# A nanobody against an acidic surface of a DUF4362 protein

Carboxylates are comfortable in water, and a binder that covers them must make up for the hydration they lose. That is the problem posed by this site on a DUF4362 domain-containing protein from Bacillaceae, where a glutamate-rich strand runs beside a short helix. All structures and binding outcomes described here are computed, not measured.

Target sequence: MIKIKKTSKLLGTVDMHGDIENIDRFKKFINNFDKGQKDSIRVIRYTTEGDPVLRDLEYDGEAIISTFDTRRDKYGKGSINTATCESIEEVETAERTDYLLDDCENIADHTILVIWK

Starting nanobody (VHH): QVQLQESGGGLVQAGGSLRLSCAASGHTVSGFNVGWFRQAPGKEREFVGAIRRRSDSTSYADSVKDRFTISRDNAKNTVYLEMNNLKPEDTAVYYCAAARRSLSDRYPPEDFAYWGQGTQVTVSS

Here is the predicted structure of the unmutated complex.
């Protein structure tokens, strides 16, 4: 049952040190959030050692549940952090745009994705 | 889901003041970033100012800074635009808009998902 939902999350966005695959899926998630529409996505980012860190975002129309899973990071402590957040902040500079979880409880890392220009 | 209704527009002489209201229904307005935009005939819609969700932090376009003030009354579920020292170039239809996502220091209209129907402000010389 949960495996079916996790399979759909594997069709998410992958950030390979700024080389982002499937950015359109992330943009769709942001658009759904902006419109108050339920959606879920998995964002995979890689450490400098090449280990994946996983962030699952589940928006229910009122709040975002973020599950940040670092258990595959062989050089980190490896943990799962679940947080509830109310919004997403977009911070744009000349060089990049950061998407950050905002207004959160129990969050270890606010960064969803960084898009370099 | 949030619906917005502007009111308080009208005709005013240059140097005068008006207060516009943006009444929200369907959701608590403090949960949204609320922006004011205006559009004069024959011109593109321009940003006037905004108040950030869940805070008193405000931002204004240079053309209205120090003359316009945005505030929020959570008990009335309403955002206000107080306009002072009005000039003929302030003549426009004024819109309030709401966004769920927190925006940095740029307020493109396309990032706002919810819009009011607008209220006319006319400043005579």
């Amino acid at each position: 049952m949960i495996k079916i939902k996790k399979t759909s999350k594997l069709l998410g966005t992958v950030d390979m040190h700024g080389d982002i695959e499937n950015i359109d899926r992330f943009k769709k998630f942001i658009n759904n959030f902006d419109k108050g529409q339920k959606d879920s996505i998995r964002v995979i980012r890689y450490t400098t050692e090449g280990d994946p860190v996983l962030r699952d975002l589940e928006y229910d129309g009122e709040a975002i549940i973020s599950t940040f899973d670092t258990r595959r990071d062989k050089y980190g402590k490896g943990s799962i952090n679940t947080a509830t957040c109310e919004s997403i902040e977009e911070v744009e500079t000349a060089e990049r745009t950061d998407y950050l979880l905002d207004d959160c409880e129990n969050i270890a890392d606010h960064t969803i994705l960084v898009i370099w220009k | 889901q949030v619906q917005l209704q502007e009111s308080g527009g009208g005709l005013v002489q240059a140097g005068g003041s008006l207060r516009l209201s943006c009444a929200a229904s369907g959701h608590t307005v403090s949960g949204f970033n609320v922006g004011w935009f205006r559009q004069a005939p024959g011109k593109e819609r321009e940003f006037v100012g905004a108040i950030r969700r869940r805070s008193d932090s405000t931002s204004y376009a240079d053309s209205v800074k120090d003359r316009f003030t945005i505030s929020r009354d959570n008990a009335k579920n309403t955002v206000y635009l107080e306009m002072n020292n009005l000039k003929p170039e302030d003549t426009a239809v004024y819109y309030c808009a709401a966004a769920r996502r927190s925006l940095s220091d740029r307020y493109p209209p396309e990032d706002f998902a919810y819009w009011g129907q607008g209220t006319q402000v006319t400043v005579s010389s």

Residues are numbered sequentially along each chain, not by an antibody scheme. Every substitution is in the binder, and each mutant is built on and compared with the template, the best design so far.

## The strand edge and its flanks

The first mutant combines R54K, S102T, R106L and A113K. In CDR2, Arg54 forms a salt bridge with target Glu86. In CDR3, Ser102 pairs its backbone with target Ile88 and Glu90, rests on Glu89 and hydrogen-bonds to Asp102. Binder Arg106 has no stable partner, and Ala113 grazes target Asp34 and Lys35.

The set improves predicted binding and becomes the template. Thr102 keeps the serine's contacts, Lys54 adds target Asp103, Leu106 grazes Glu92 and Lys113 lies against Asp34. Binder Arg53 also gains a salt bridge to target Asp102. Fuller charge pairing may help, though no substitution can be credited alone.

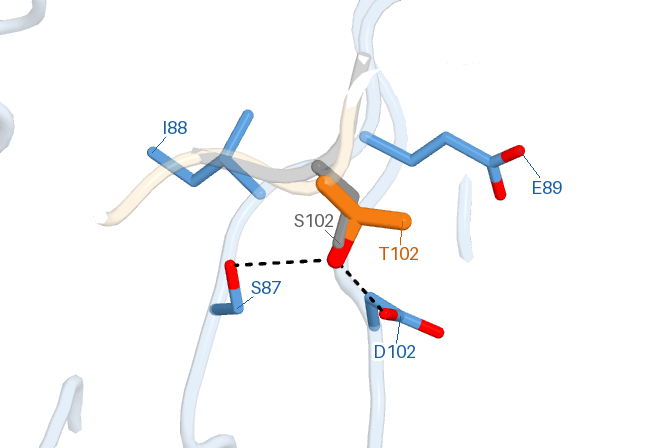
Binder S102T, with the old side chain in gray, the new one in orange, and target Ser87, Ile88, Glu89 and Asp102 in blue. In every panel, a dashed line is a polar contact in that particular model; a bond that most other predictions lack is treated as absent in the text.

The next mutant carries K54H, R100M, R101Y and T102K. Besides the acid pairing of Lys54 and the strand contacts of Thr102, it alters Arg100, which lies on target Phe33, Asp34 and Gly36, and Arg101, which lies on target Ile30, Phe33 and Ile88 and bridges Asp34 and Glu90.

The modelled hold on the target is far looser than the template's, and no reliable binding mode emerges. Losing several acid partners at once is a plausible cause.

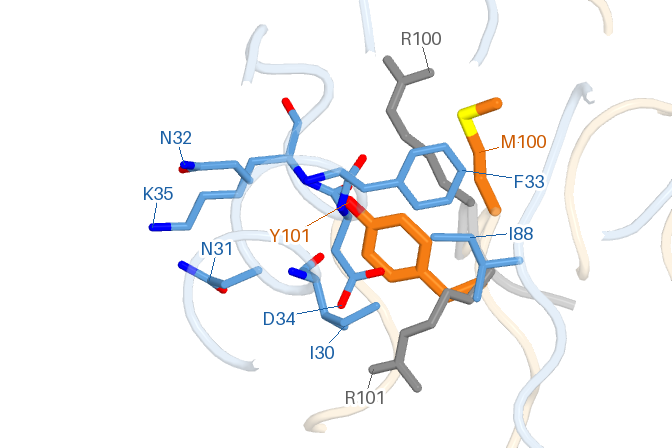
R101Y and R100M, overlaid on the template's pose, near target Ile30, Phe33, Asp34 and Ile88.

T102K is then paired with K113A, replacing the threonine on the target strand and the lysine against target Asp34. The prediction is that binding falls steeply, with no dependable placement. Alanine occupied position 113 in the starting complex, so suspicion falls on Lys102, whose long chain may not fit where the backbones meet.

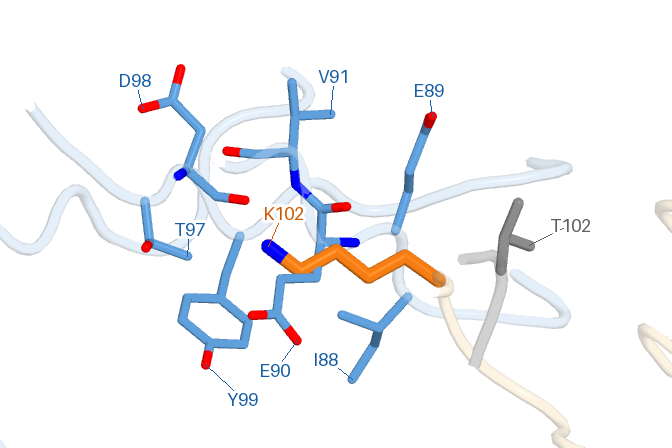
T102K, overlaid on the template's pose, near target Ile88, Glu89, Glu90 and Val91.

K54Q and T102Q put glutamine in place of the partner of target Glu86 and Asp103 and of the threonine that bonds to target Asp102. If both are introduced, severe impairment is expected, and the complex is left unresolved. Glutamine cannot form a salt bridge at 54 and may be too long at 102.

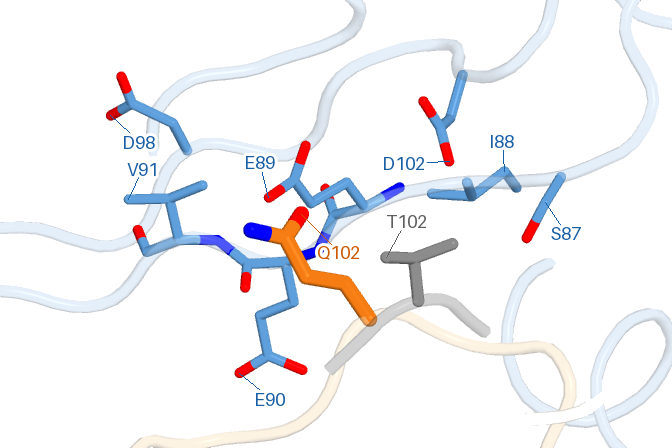
T102Q, overlaid on the template's pose, beside target Ile88, Glu89, Glu90 and Asp102.

R101I, S104R and D105A replace the arginine spanning the target's helix and strand, a serine that brushes target Glu90, and an aspartate without a steady partner. This mutant is predicted to bind much more loosely and finds no convincing orientation. Isoleucine cannot bridge target Asp34 and Glu90, and an arginine at 104 apparently does not compensate.

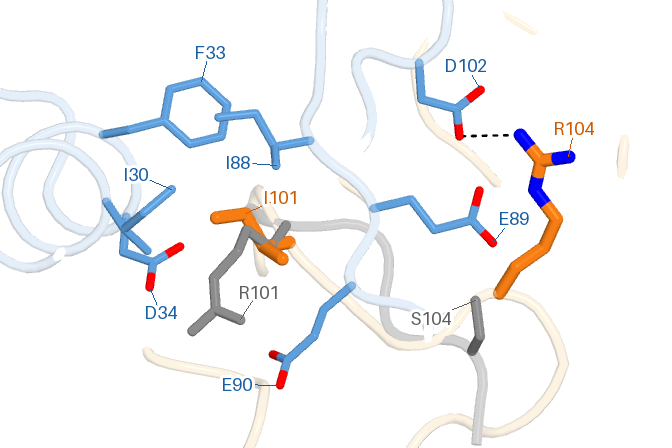
R101I and S104R with target Ile30, Phe33, Asp34, Glu89 and Glu90.

## Target Glu90 and the patch facing CDR2

N33T changes a CDR1 residue with no lasting target contact, while D111K changes a CDR3 aspartate close to target Glu90. The pair strengthens predicted binding and is carried forward. Thr33 still makes no steady contact, whereas Lys111 forms salt bridges with target Glu90 and Glu92. Turning repulsion into attraction is the likeliest explanation, although it is not tested alone.

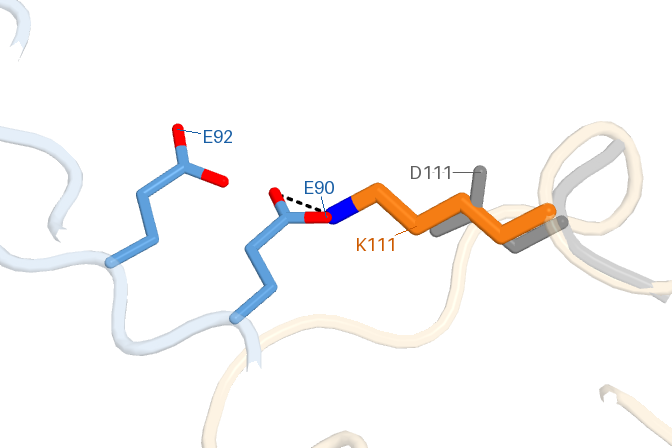
D111K with target Glu90 and Glu92.

R53G and D105E follow. Arg53 bridges target Glu86, Asp102 and Asp103 and rests on Ser87, and binder Asp105 now hydrogen-bonds to the backbone of target Glu92. The computed hold is looser than the template's.

Gly53 loses the arginine's contacts, and Glu105 only skims target Val91 and Glu92. Binder Ser104 gains a backbone bond to target Glu90, but Arg101 leaves target Ile88. Depriving the acid cluster of its arginine probably outweighs the gains.

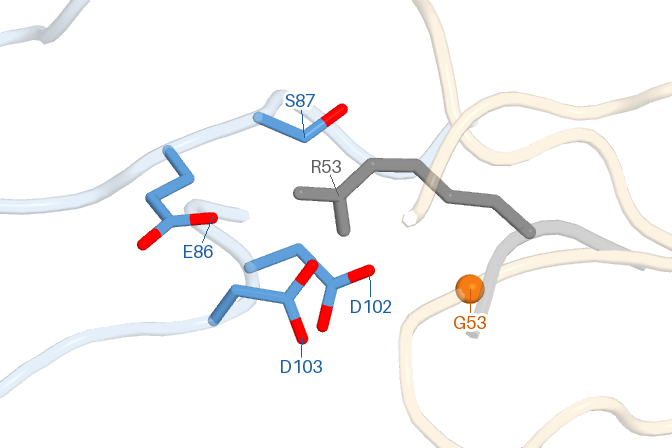
R53G with target Glu86, Ser87, Asp102 and Asp103.

Another mutant combines R101V, S104K and D105H. The outgoing residues respectively bridge target Asp34 and Glu90, brush Glu89 and Glu90, and bond to the Glu92 backbone. Predicted binding is sharply down.

Val101 retains only target Phe33, His105 makes glancing contacts, and Lys111 loses target Glu92. Lys104 does form a salt bridge with target Glu89, which suggests that a new ion pair nearby cannot replace arginine's combination of reach, packing and charge.

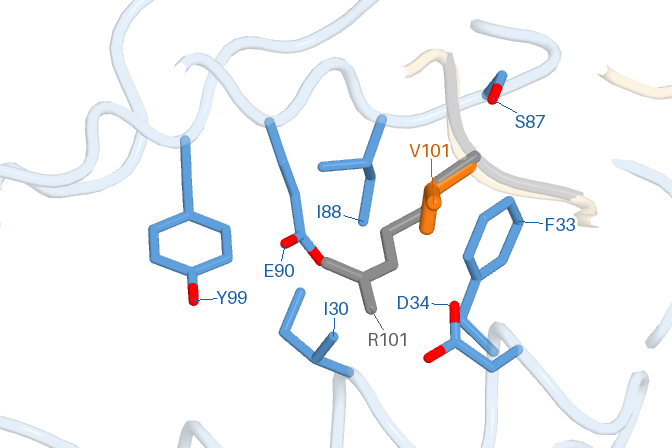
R101V with target Ile30, Phe33, Asp34, Ile88 and Glu90.

R53N and L106Y replace the arginine at the target's acid cluster and a leucine now resting on target Glu92. With these substitutions, the model anticipates impaired binding. Tyr106 keeps that packing, but Asn53 merely grazes target Ser87, and Lys111 again loses target Glu92. As with glycine, the missing charge at 53 is a likely cost.

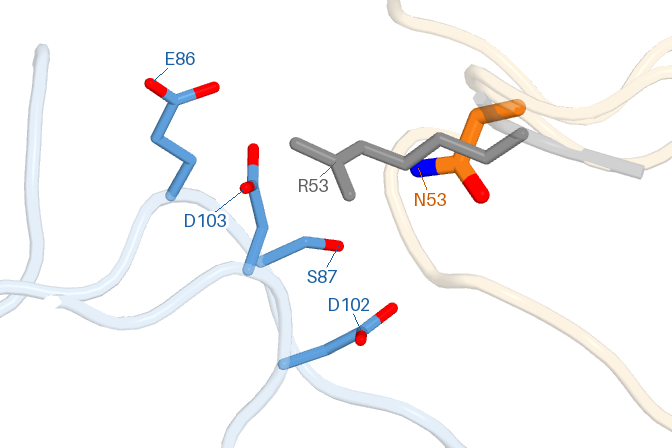
R53N with target Glu86, Ser87, Asp102 and Asp103.

## The helix face and the middle of CDR3

S57I, A99V and S104T alter Ser57 and Ala99, neither in steady contact with the target, and Ser104, which brushes target Glu89 and Glu90. This mutant is predicted to bind more tightly and becomes the template.

Ile57 has no stable partner, Val99 grazes target Asp34 and Thr104 packs against Glu89. Binder Arg100 trades its contact with target Gly36 for hydrogen bonds to Tyr59 and the Phe33 backbone, while binder Leu103 settles on target Glu90. The β-branched residues may favor an extended CDR3, though their separate effects are unknown.

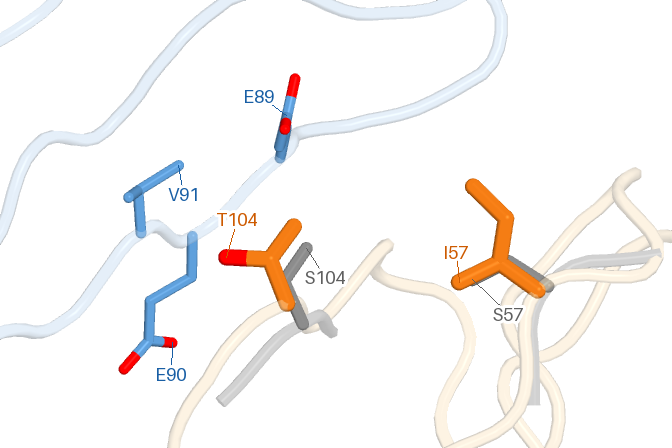
S104T and S57I, with target Glu89, Glu90 and Val91.

V99Y, R100W and R101K change the valine near target Asp34 and both arginines on the helix. Together they greatly weaken predicted binding, leaving no trustworthy pose. The aromatic rings may crowd the helix, and lysine keeps the charge at 101 but lacks arginine's flat, multiply hydrogen-bonding tip.

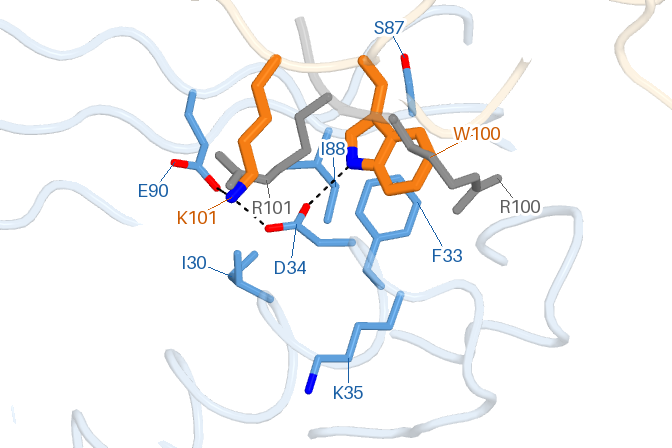
R101K and R100W with target Ile30, Phe33, Asp34, Ile88 and Glu90.

K54L, T102S and Y114N replace the partner of target Glu86 and Asp103, the threonine on the strand, and a tyrosine bonded to the backbone of target Asp34. The expected hold is far looser, with no settled geometry. Serine made the same contacts as threonine in the starting design, so the lost lysine charge or tyrosine reach seems more likely to be responsible.

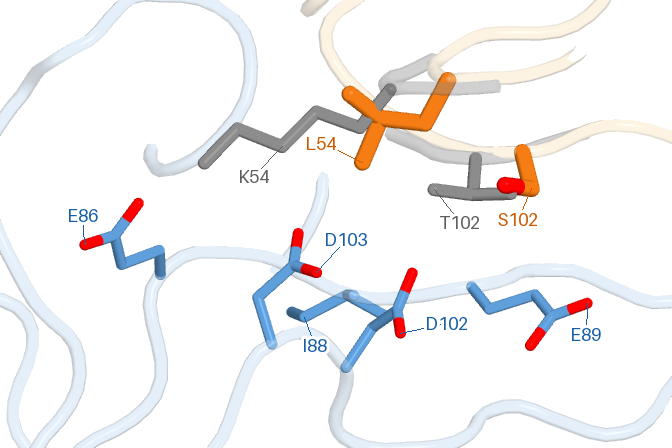
T102S and K54L with target Glu86, Ile88, Glu89, Asp102 and Asp103.

V99Y is next combined with D105I. Val99 lightly contacts target Asp34, and Asp105 now just skims target Val91 and Glu92. Computed binding drops steeply, and the binder cannot be placed reliably. Such slight contacts do not explain the loss, although tyrosine at 99 is shared with an earlier large decline and may be too bulky.

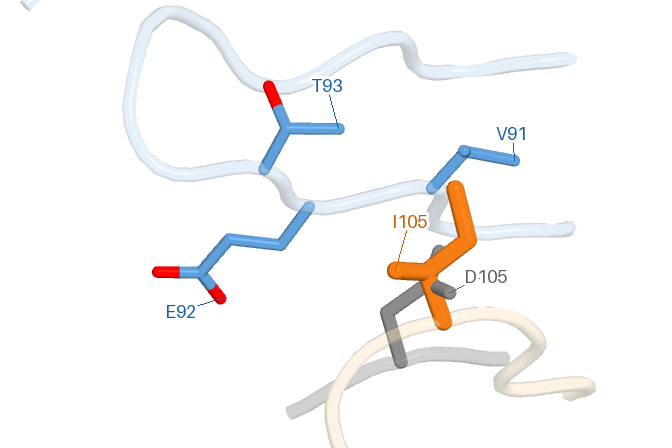
D105I with target Val91, Glu92 and Thr93.

## The strand toward target Glu92

T102N and L106E alter the strand-pairing threonine and the leucine on target Glu92. Their introduction is expected to impair binding. Asn102 keeps its backbone bond to target Glu90 but loses the bonds to Ile88 and Asp102, and Glu106 makes no lasting contact. Binder Arg52 gains a salt bridge to target Glu89, yet incomplete strand pairing and an added acid near Glu92 probably cost more.

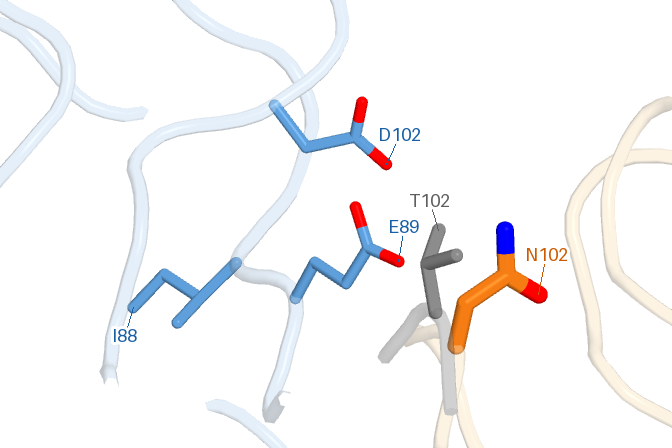
T102N with target Ile88, Glu89 and Asp102.

D105G, L106S and K113A replace the aspartate skimming target Val91 and Glu92, the leucine on Glu92, and a lysine that contacts target Asn31 and Asp34. The mutant is predicted to bind more tightly and takes over as the template.

Ser106 hydrogen-bonds to target Glu92, while Gly105 and Ala113 make only light contact. Thr104 shifts from target Glu89 to Val91 and gains a backbone bond to Glu92. Glycine's flexibility may let the strand pairing extend. The result also supports blaming Lys102 for the earlier decline with K113A.

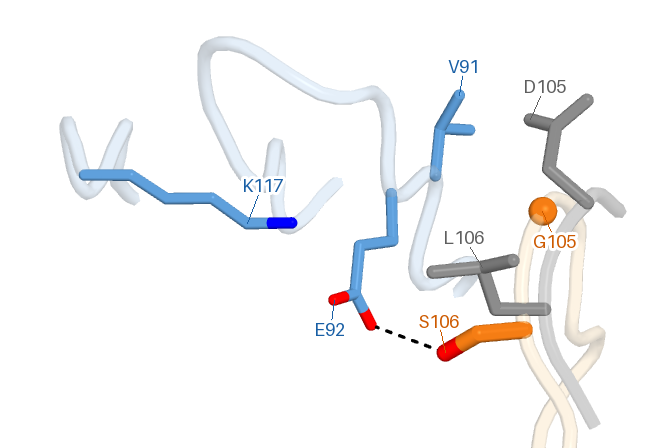
L106S and D105G with target Val91, Glu92 and Lys117.

L103E and K111L change the leucine resting on target Glu90 and the lysine bridging Glu90 and Glu92. They severely weaken predicted binding. Glu103 hardly meets target Glu90, Leu111 only grazes Asp34, and both Thr104 and Ser106 lose their bonds to target Glu92. Adding an acid while removing a base plausibly pushes this end of the loop away.

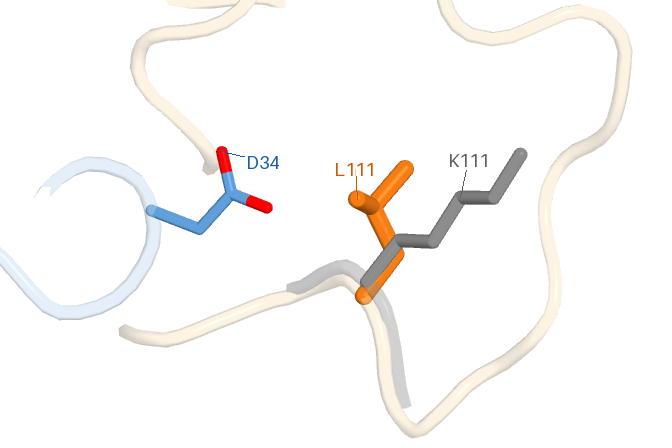
K111L, with the template overlaid on the mutant's pose, near target Asp34.

## What the target wants from a binder

The best design is the template carrying D105G, L106S and K113A. Its predicted binding is far better than that of the starting nanobody, and its interface is modelled with confidence.

Best design: QVQLQESGGGLVQAGGSLRLSCAASGHTVSGFTVGWFRQAPGKEREFVGAIRRKSDITSYADSVKDRFTISRDNAKNTVYLEMNNLKPEDTAVYYCAAVRRTLTGSYPPEKFAYWGQGTQVTVSS

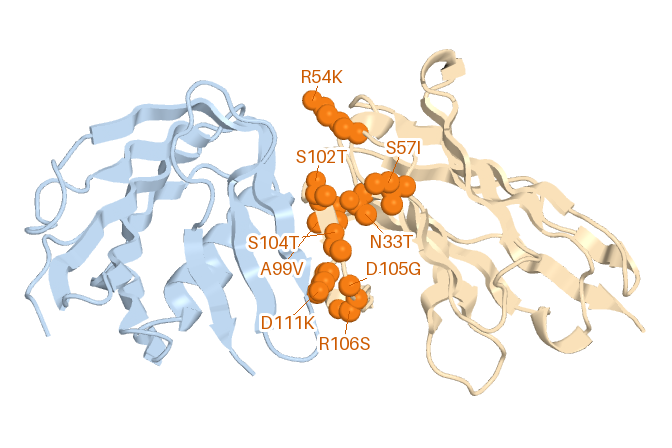
The whole final complex, with the target in pale blue, the binder in pale orange and side chains that differ from the start as orange spheres.

The predictions favor positive charge at particular binder positions. Arg53 and Lys54 meet the target cluster of Glu86, Asp102 and Asp103, and Lys111 meets target Glu90 and Glu92. Arg101 both covers target Ile30, Phe33 and Ile88 and bridges Asp34 and Glu90, while Arg100 rests on target Phe33 and bonds to Tyr59.

Along the target strand, they favor backbone pairing through small hydroxyl-bearing residues, Thr102 and Thr104. Leu103 packs on target Glu90, and the flexible Gly105 precedes Ser106, which bonds to target Glu92.

They disfavor removing the charge at binder positions 53, 54, 101 or 111, placing acids near target Glu90 and Glu92, and using tyrosine at 99 or longer side chains at 102, even positively charged ones. Because every mutant carries several substitutions, these preferences remain inferences from combined effects.